The target is a MORN repeat variant from Archangiaceae.

Target sequence: MKLYPRTFTTLTVALLTASPALAMDKRQADALCASWKLECPAGATASGGPKDPAGTLECRAVKKGRPVLHGPSVTCADGEGQSWGDYQDGKKQGRHVTLNSDGSWSEENFAGGKLEGRSVEYDARGQLLSEAFFQAGKRHGPSRTYSQGVLTSEETWEKGRKVKKPGKASRQE

Starting minibinder sequence: SRYARHVEMHARRLKRRFGVEVEFDPERRISLFRMPDGAILRFQADPDADDDEAEQAFRAYISEGVGAHLRQ

Backbone model:
């Protein structure tokens, strides 16, 4: 029995969740560092300039009389993005990228200011160096290291504690 | 730590662009800013601050404290 797939209505939802405004790439970060002009979400205004020694262009809102970060933030050096990501009500949210001076970089995911989901490091050639998974700021799931693209170690974590290999070690004791 | 990497990133720019040298103690989270005129400015992150709070406070100190000194 062939039916029309009822799942095509979810394609509309997937298109909404794939908006480029959810994650800034390096080209966009570099453009911000060249222009020093940043569009902010409603209720927030851009702060920062080329003469500011912090070198950061970021969105600020006022919440209960205090400035908080709300929206994109980019830290610039020599007209290029060096670190960038999004903030929500003063806390890191979503993917944050940091470029290192040796050409390596990291990508970390946040929810409510805590690491959440996948965190990775890449070498200067774009090869994976490490990978870890987080839940509510604590390691949860695999943690992997690599050398020249080859897996060199893997550990499993639960709630920030390393999990021993179950069963085999205890049976052999 | 993320805070230590944040400090390092800013320290490179401060040296190259403004001639400010940064010495960082990661255990106490103390940063010393050696200014071109020989002055030394000091910032310590709140020991109870998480890395996110420490990073934001550090940037604010650079903008307002270090920046005010550079404008003198």
């Amino acid at each position: 029995m062939k039916l029309y797939p009822r799942t095509f209505t979810t394609l509309t939802v997937a298109l909404l969740t794939a908006s480029p405004a959810l994650a800034m790439d390096k080209r966009q970060a570099d453009a911000l560092c060249a222009s020093w002009k940043l569009e902010c979400p409603a209720g927030a205004t851009a702060s920062g300039g080329p003469k500011d020694p912090a070198g950061t262009l970021e969105c600020r809102a006022v919440k209960k009389g205090r400035p908080v970060l709300h929206g994109p933030s980019v830290t610039c050096a020599d007209g290029e993005g060096q670190s960038w990501g999004d903030y929500q009500d003063g806390k890191k949210q979503g993917r944050h990228v940091t470029l290192n001076s040796d050409g390596s970089w990291s990508e970390e995911n946040f929810a409510g200011g805590k690491l959440e989901g996948r965190s990775v490091e890449y070498d200067a050639r774009g090869q994976l160096l490490s990978e870890a998974f987080f839940q509510a700021g604590k390691r949860h799931g695999p943690s992997r290291t690599y050398s020249q693209g080859v897996l060199t170690s893997e550990e499993t974590w639960e709630k920030g504690r390393k999990v021993k290999k179950p069963g085999k070690a205890s049976r052999q004791e | 730590s993320r805070y230590a990497r944040h400090v390092e990133m800013h320290a490179r720019r401060l040296k190259r662009r403004f001639g400010v040298e940064v010495e960082f103690d990661p255990e106490r989270r103390i940063s010393l800013f050696r200014m071109p005129d020989g002055a030394i400015l000091r910032f310590q992150a709140d020991p109870d601050a998480d890395d996110d709070e420490a990073e934001q406070a550090f940037r604010a100190y650079i903008s307002e404290g270090v920046g005010a000194h550079l404008r003198q």

All structures and binding effects described here are inferred by computation, not observed in experiments.

## Mutant 1: Leu70Gly

Leu70, in the binder's second helix, rests against Pro53 in a target loop. The Leu70Gly substitution is predicted to reduce affinity, so the starting design remains the parent sequence. Glycine makes no lasting target contact, and probably gives up both nonpolar surface and helix stability.

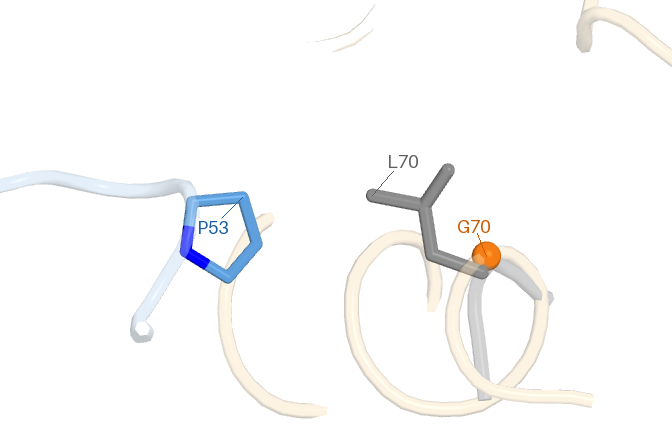
Leu70Gly near target Pro53, with the old side chain in gray, the new one in orange and target residues in blue. Throughout, dashed lines are the polar contacts of just the one model drawn; the discussion ignores those that don't recur across predictions.

## Mutant 2: Leu14Phe

Leu14 meets the same target proline from the binder's first helix. The Leu14Phe change is predicted to hurt binding badly and is dropped. Phenylalanine still touches Pro53, but binder Ile62 no longer does, and binder His10 loses its hydrogen bond to the backbone of target Ala54. The larger ring may crowd its neighbors.

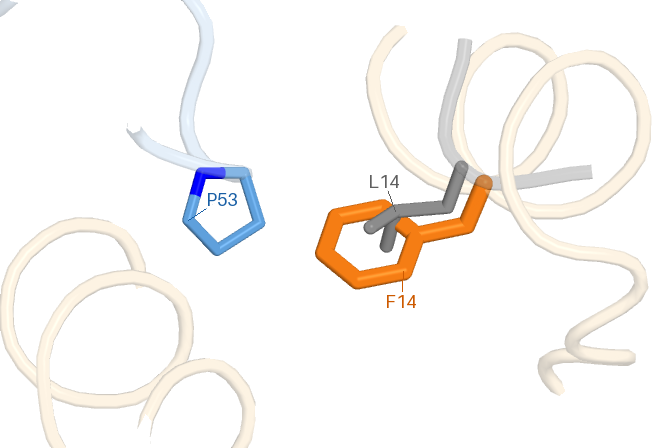
Leu14Phe beside target Pro53.

## Mutant 3: Arg2His

Binder Arg2 lies against target Glu108 and Phe110, close to the like charge of Lys92. What Arg2His does to predicted binding is leave it about as is, and the parent sequence stands. Histidine hydrogen-bonds to Glu108 and avoids the charge clash but loses Phe110, effects that may cancel.

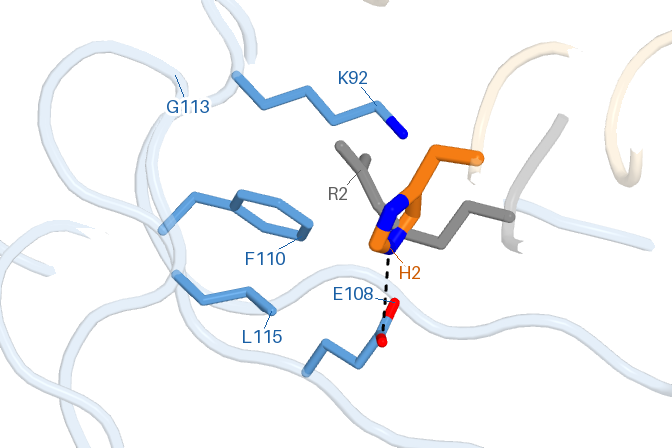
Arg2His with target Lys92, Glu108, Phe110, Gly113 and Leu115.

## Mutant 4: Phe18Val

Phe18, in the binder's first helix, also leans on target Pro53. Taken alone, the Phe18Val variant is expected to bind less tightly than the parent sequence, so it is set aside. Valine appears too short to reach the proline, and the salt bridge from binder Asp50 to target Lys91 also disappears.

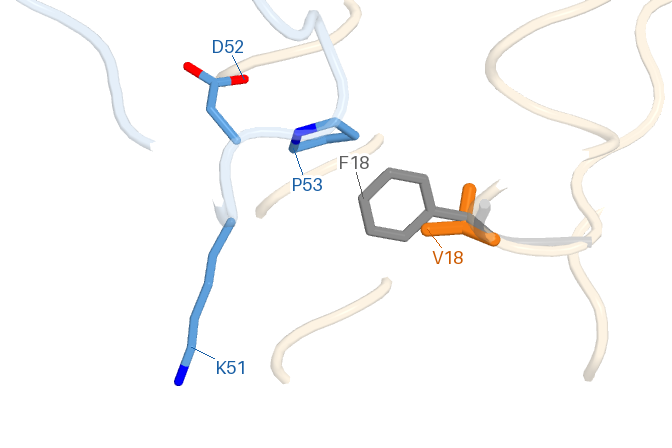
Phe18Val near target Lys51, Asp52 and Pro53.

## Mutant 5: Leu14Gln

This mutation gives binder Leu14, which contacts target Pro53, a polar side chain. The Leu14Gln substitution sharply reduces predicted affinity and is not kept. Glutamine hydrogen-bonds to the proline's backbone, but binder His10 again loses its bond to target Ala54, and binder Met9 leaves target Thr75 and Ser83. Together with the phenylalanine result, this suggests the site needs both leucine's size and its nonpolar character.

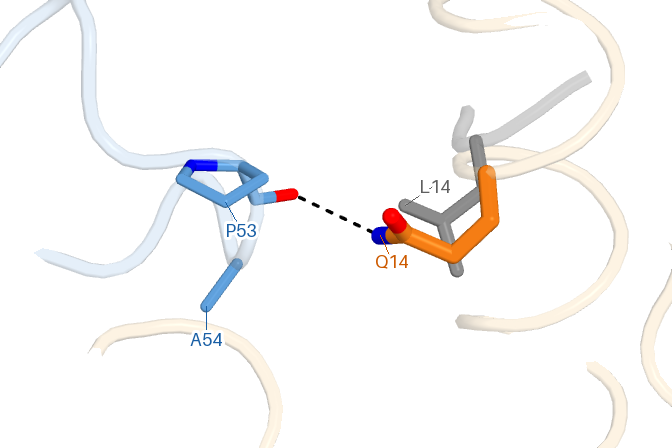
Leu14Gln with target Pro53 and Ala54.

## Mutant 6: Ile62Lys

Ile62, in the binder's second helix, sits against target Pro53 and Ala54. The Ile62Lys change is predicted to hurt binding severely, and the parent sequence stays. The mutant cannot be placed reliably on the target, so its contacts are unknown. Burying a charge against two nonpolar residues is a plausible cause.

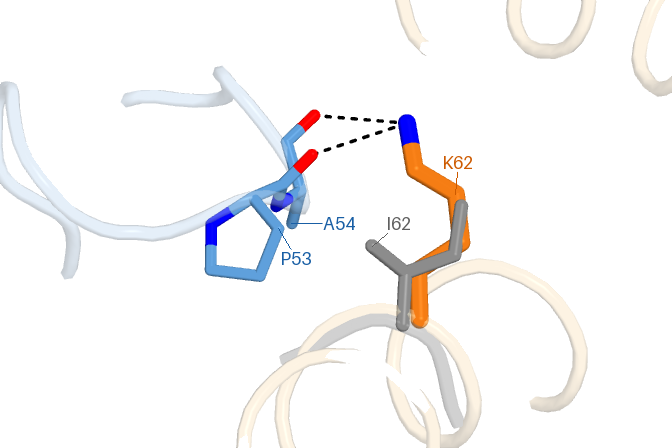
Ile62Lys with target Pro53 and Ala54.

## Mutant 7: Arg59Lys

Binder Arg59 reaches a target strand, touching Thr56 and forming a salt bridge with Glu58. What Arg59Lys does to modelled binding is weaken it, so arginine stays. Lysine keeps both contacts, but binder Asp50 and Glu53 lose their salt bridges to target Lys91. Arginine's broader charged group may seat the binder better, though the local contacts do not show why.

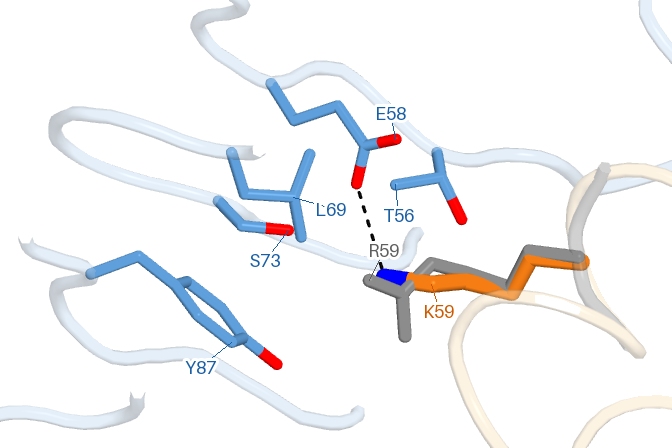
Arg59Lys with target Thr56, Glu58, Leu69, Ser73 and Tyr87.

## Mutant 8: Ile62Leu

Here binder Ile62, next to target Pro53 and Ala54, is swapped for its isomer. Taken alone, the Ile62Leu variant is predicted to bind more tightly, and it becomes the parent sequence. Leucine keeps both contacts. Binder Val66 now meets Pro53 while Leu70 lets go, and binder Phe18 gains target Lys51. Unlike lysine, leucine keeps the site nonpolar, and its different branching may let the helices settle better around the loop.

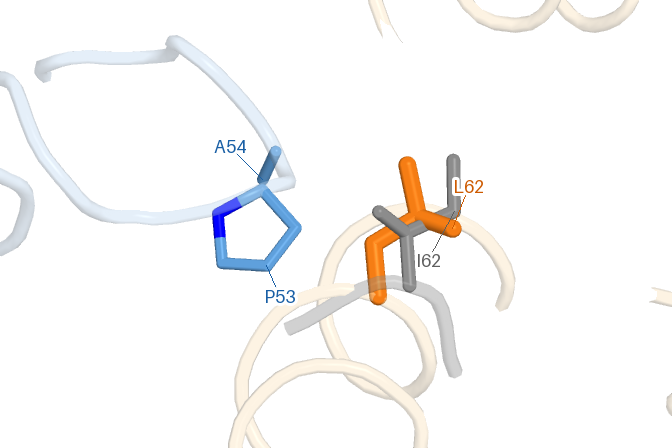
Ile62Leu with target Pro53 and Ala54.

## Mutant 9: Arg13Ala

Binder Arg13 hydrogen-bonds to the target backbone at Asp52, Pro53 and Cys76. The Arg13Ala substitution is predicted to be roughly neutral for affinity and is not carried forward. Alanine has no persistent target contact, but binder Arg17 picks up the Asp52 backbone and binder Leu70 returns to Pro53. These neighbors may compensate, which would make Arg13 less important than it looks.

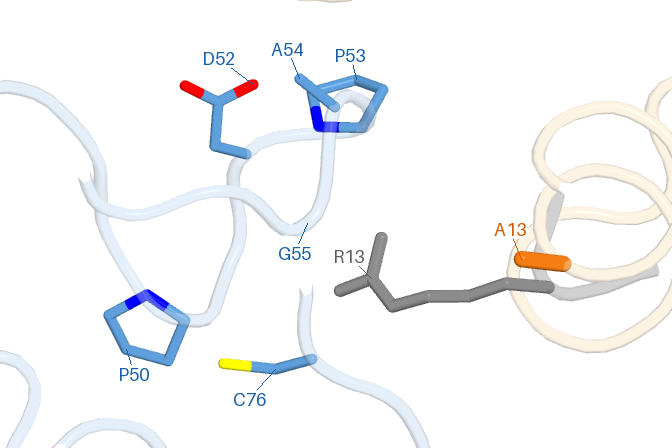
Arg13Ala with target Pro50, Asp52, Pro53, Ala54, Gly55 and Cys76.

## Mutant 10: Glu53Phe

Binder Glu53, in the second helix, pairs with target Lys91 in the starting design but has no stable contact in the current parent sequence. The Glu53Phe change is predicted to hurt binding greatly and is discarded. No trustworthy binding position emerges for this mutant. Losing a negative charge near Lys91 may matter, but the contacts do not explain so large an effect.

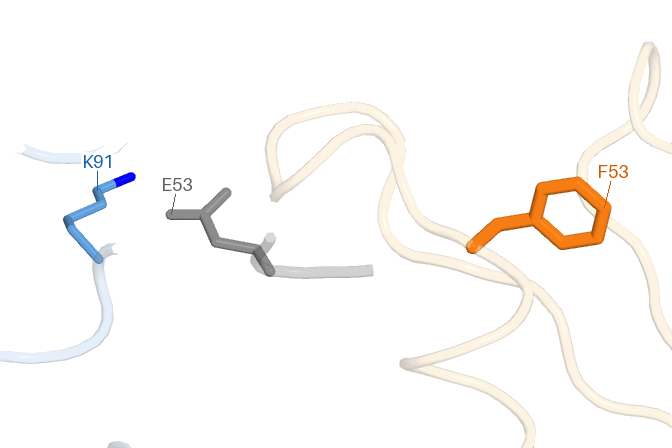
Glu53Phe near target Lys91, with the mutant laid onto the parent sequence's pose.

## Mutant 11: Val66Thr

Val66, in the binder's second helix, now lies against target Pro53. What Val66Thr does to predicted binding is weaken it greatly, so valine stays. Threonine only grazes the proline, and binder Met9 loses target Gln82. The two side chains have nearly the same shape, which points to the new hydroxyl as a poor match for this nonpolar spot.

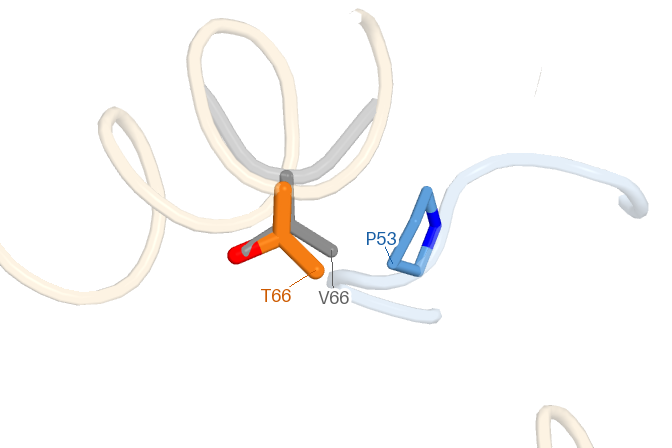
Val66Thr beside target Pro53.

## Mutant 12: Val66Gln

The same binder valine beside target Pro53 becomes a longer polar residue. Taken alone, the Val66Gln variant is expected to bind far less tightly than the parent sequence, which is retained. Glutamine holds no lasting contact, and a new salt bridge from binder Arg5 to target Glu108 evidently does not compensate. Both results at this position suggest that the proline needs a nonpolar partner.

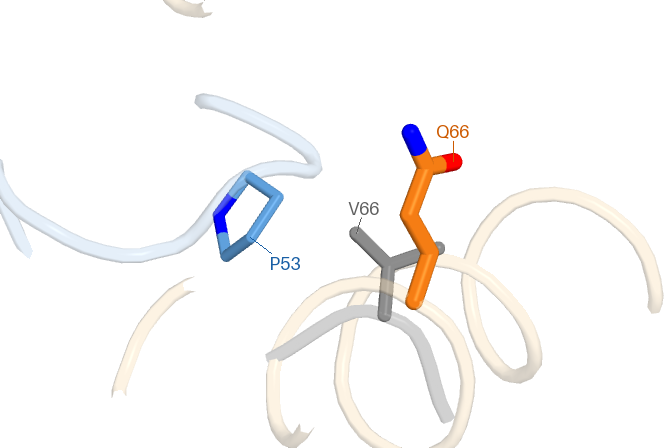
Val66Gln beside target Pro53.

## Mutant 13: Arg59Gly

This mutation removes the side chain of binder Arg59, which meets target Thr56 and Glu58. The Arg59Gly substitution steeply reduces predicted affinity and is left behind. Glycine loses both contacts and merely brushes target Ala54. The missing salt bridge and a more flexible helix probably both contribute.

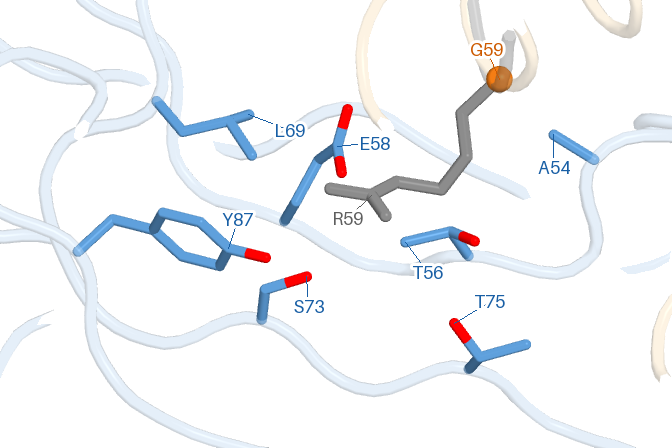
Arg59Gly with target Ala54, Thr56, Glu58, Leu69, Ser73, Thr75 and Tyr87.

## Mutant 14: Arg59Lys with Leu62

Lysine again replaces binder Arg59 at target Thr56 and Glu58, now in the parent sequence carrying Leu62. The Arg59Lys change is predicted to hurt binding here too, and is dropped. Lysine keeps the Glu58 salt bridge but loses Thr56. It fares less poorly than glycine, so positive charge seems to supply only part of what arginine offers.

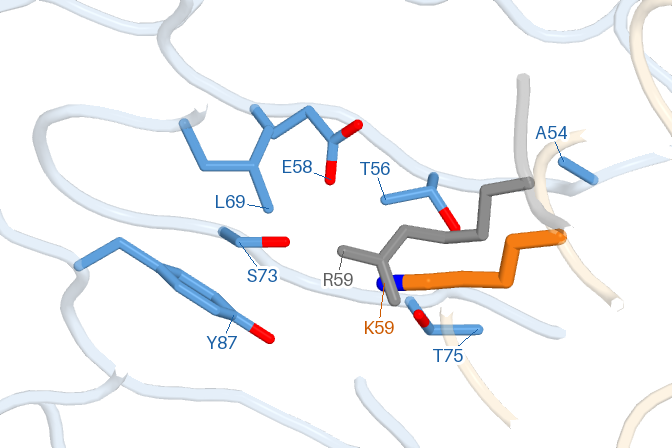
Arg59Lys with target Ala54, Thr56, Glu58, Leu69, Ser73, Thr75 and Tyr87.

## Mutant 15: Gln56Phe

Gln56, in the binder's second helix, touches target Leu69 and hydrogen-bonds to the backbone of Gly90. What Gln56Phe does to predicted binding is strengthen it, and the mutation joins Ile62Leu in the parent sequence. The ring gives up the hydrogen bond but spreads across target Arg60, Pro67, Val68 and Leu69. Covering this largely nonpolar strand surface is probably worth more than the lost bond.

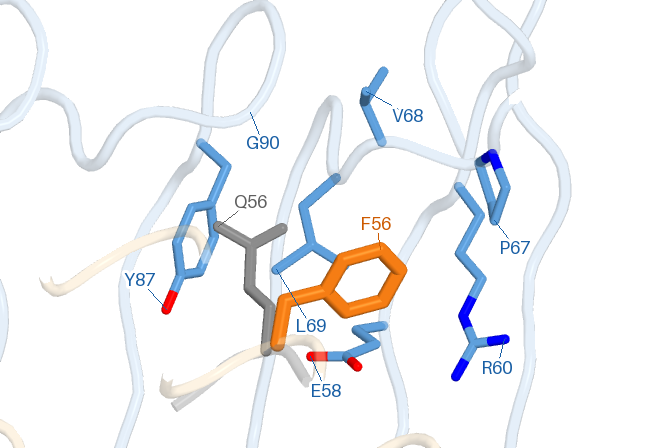
Gln56Phe with target Glu58, Arg60, Pro67, Val68, Leu69, Tyr87 and Gly90.

## Mutant 16: Ala60Leu

Binder Ala60, one helical turn from Phe56, has no regular contact with the target. The Ala60Leu variant is expected to bind more tightly than the parent sequence, and it is kept. Leucine only skims target Arg60 and Pro67, while binder Met9 regains target Thr75. It may extend the nonpolar surface beside Phe56, though such light contact does not fully explain the gain.

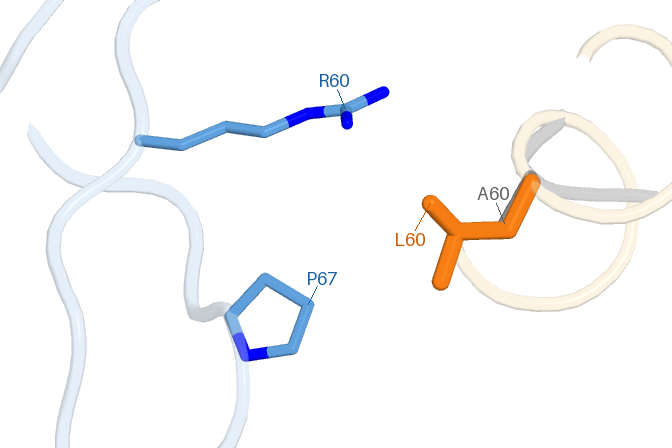
Ala60Leu near target Arg60 and Pro67.

## What the target wants

The best design carries Gln56Phe + Ala60Leu + Ile62Leu and is predicted to bind far better than the starting sequence.

Final sequence: SRYARHVEMHARRLKRRFGVEVEFDPERRISLFRMPDGAILRFQADPDADDDEAEFAFRLYLSEGVGAHLRQ

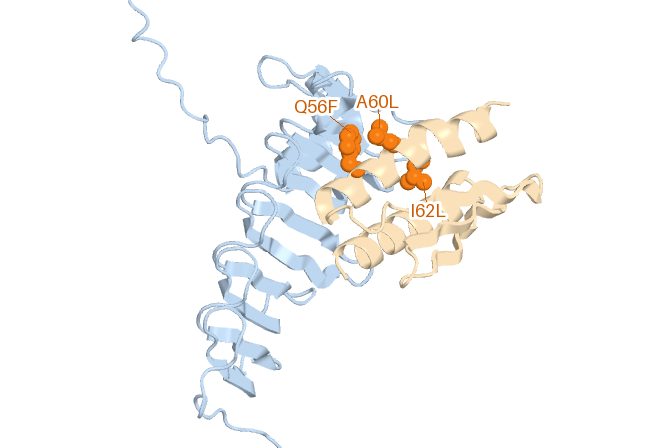
The final complex, with the target in pale blue, the binder in pale orange and the side chains that differ from the start as orange spheres.

The predictions favor a snug, nonpolar cradle for the target's Pro53 and Ala54, built from binder Leu14, Phe18, Leu62 and Val66. They disfavor polar or charged residues at 14, 62 and 66, an aromatic ring at 14, and trimming Phe18 or Leu70. On the target strands, they favor an aromatic at binder position 56 over Pro67 through Leu69, leucine beside it at 60, and arginine, rather than lysine or glycine, at 59 to meet Thr56 and Glu58.

In the final model, binder Asp50, Glu53 and Glu55 pair with target Lys91 and Lys92. Only Glu53 is tested among these, and the predictions argue against phenylalanine there. Binder Arg2 and Arg13 appear more forgiving, each accepting the one replacement tried with little change in predicted binding.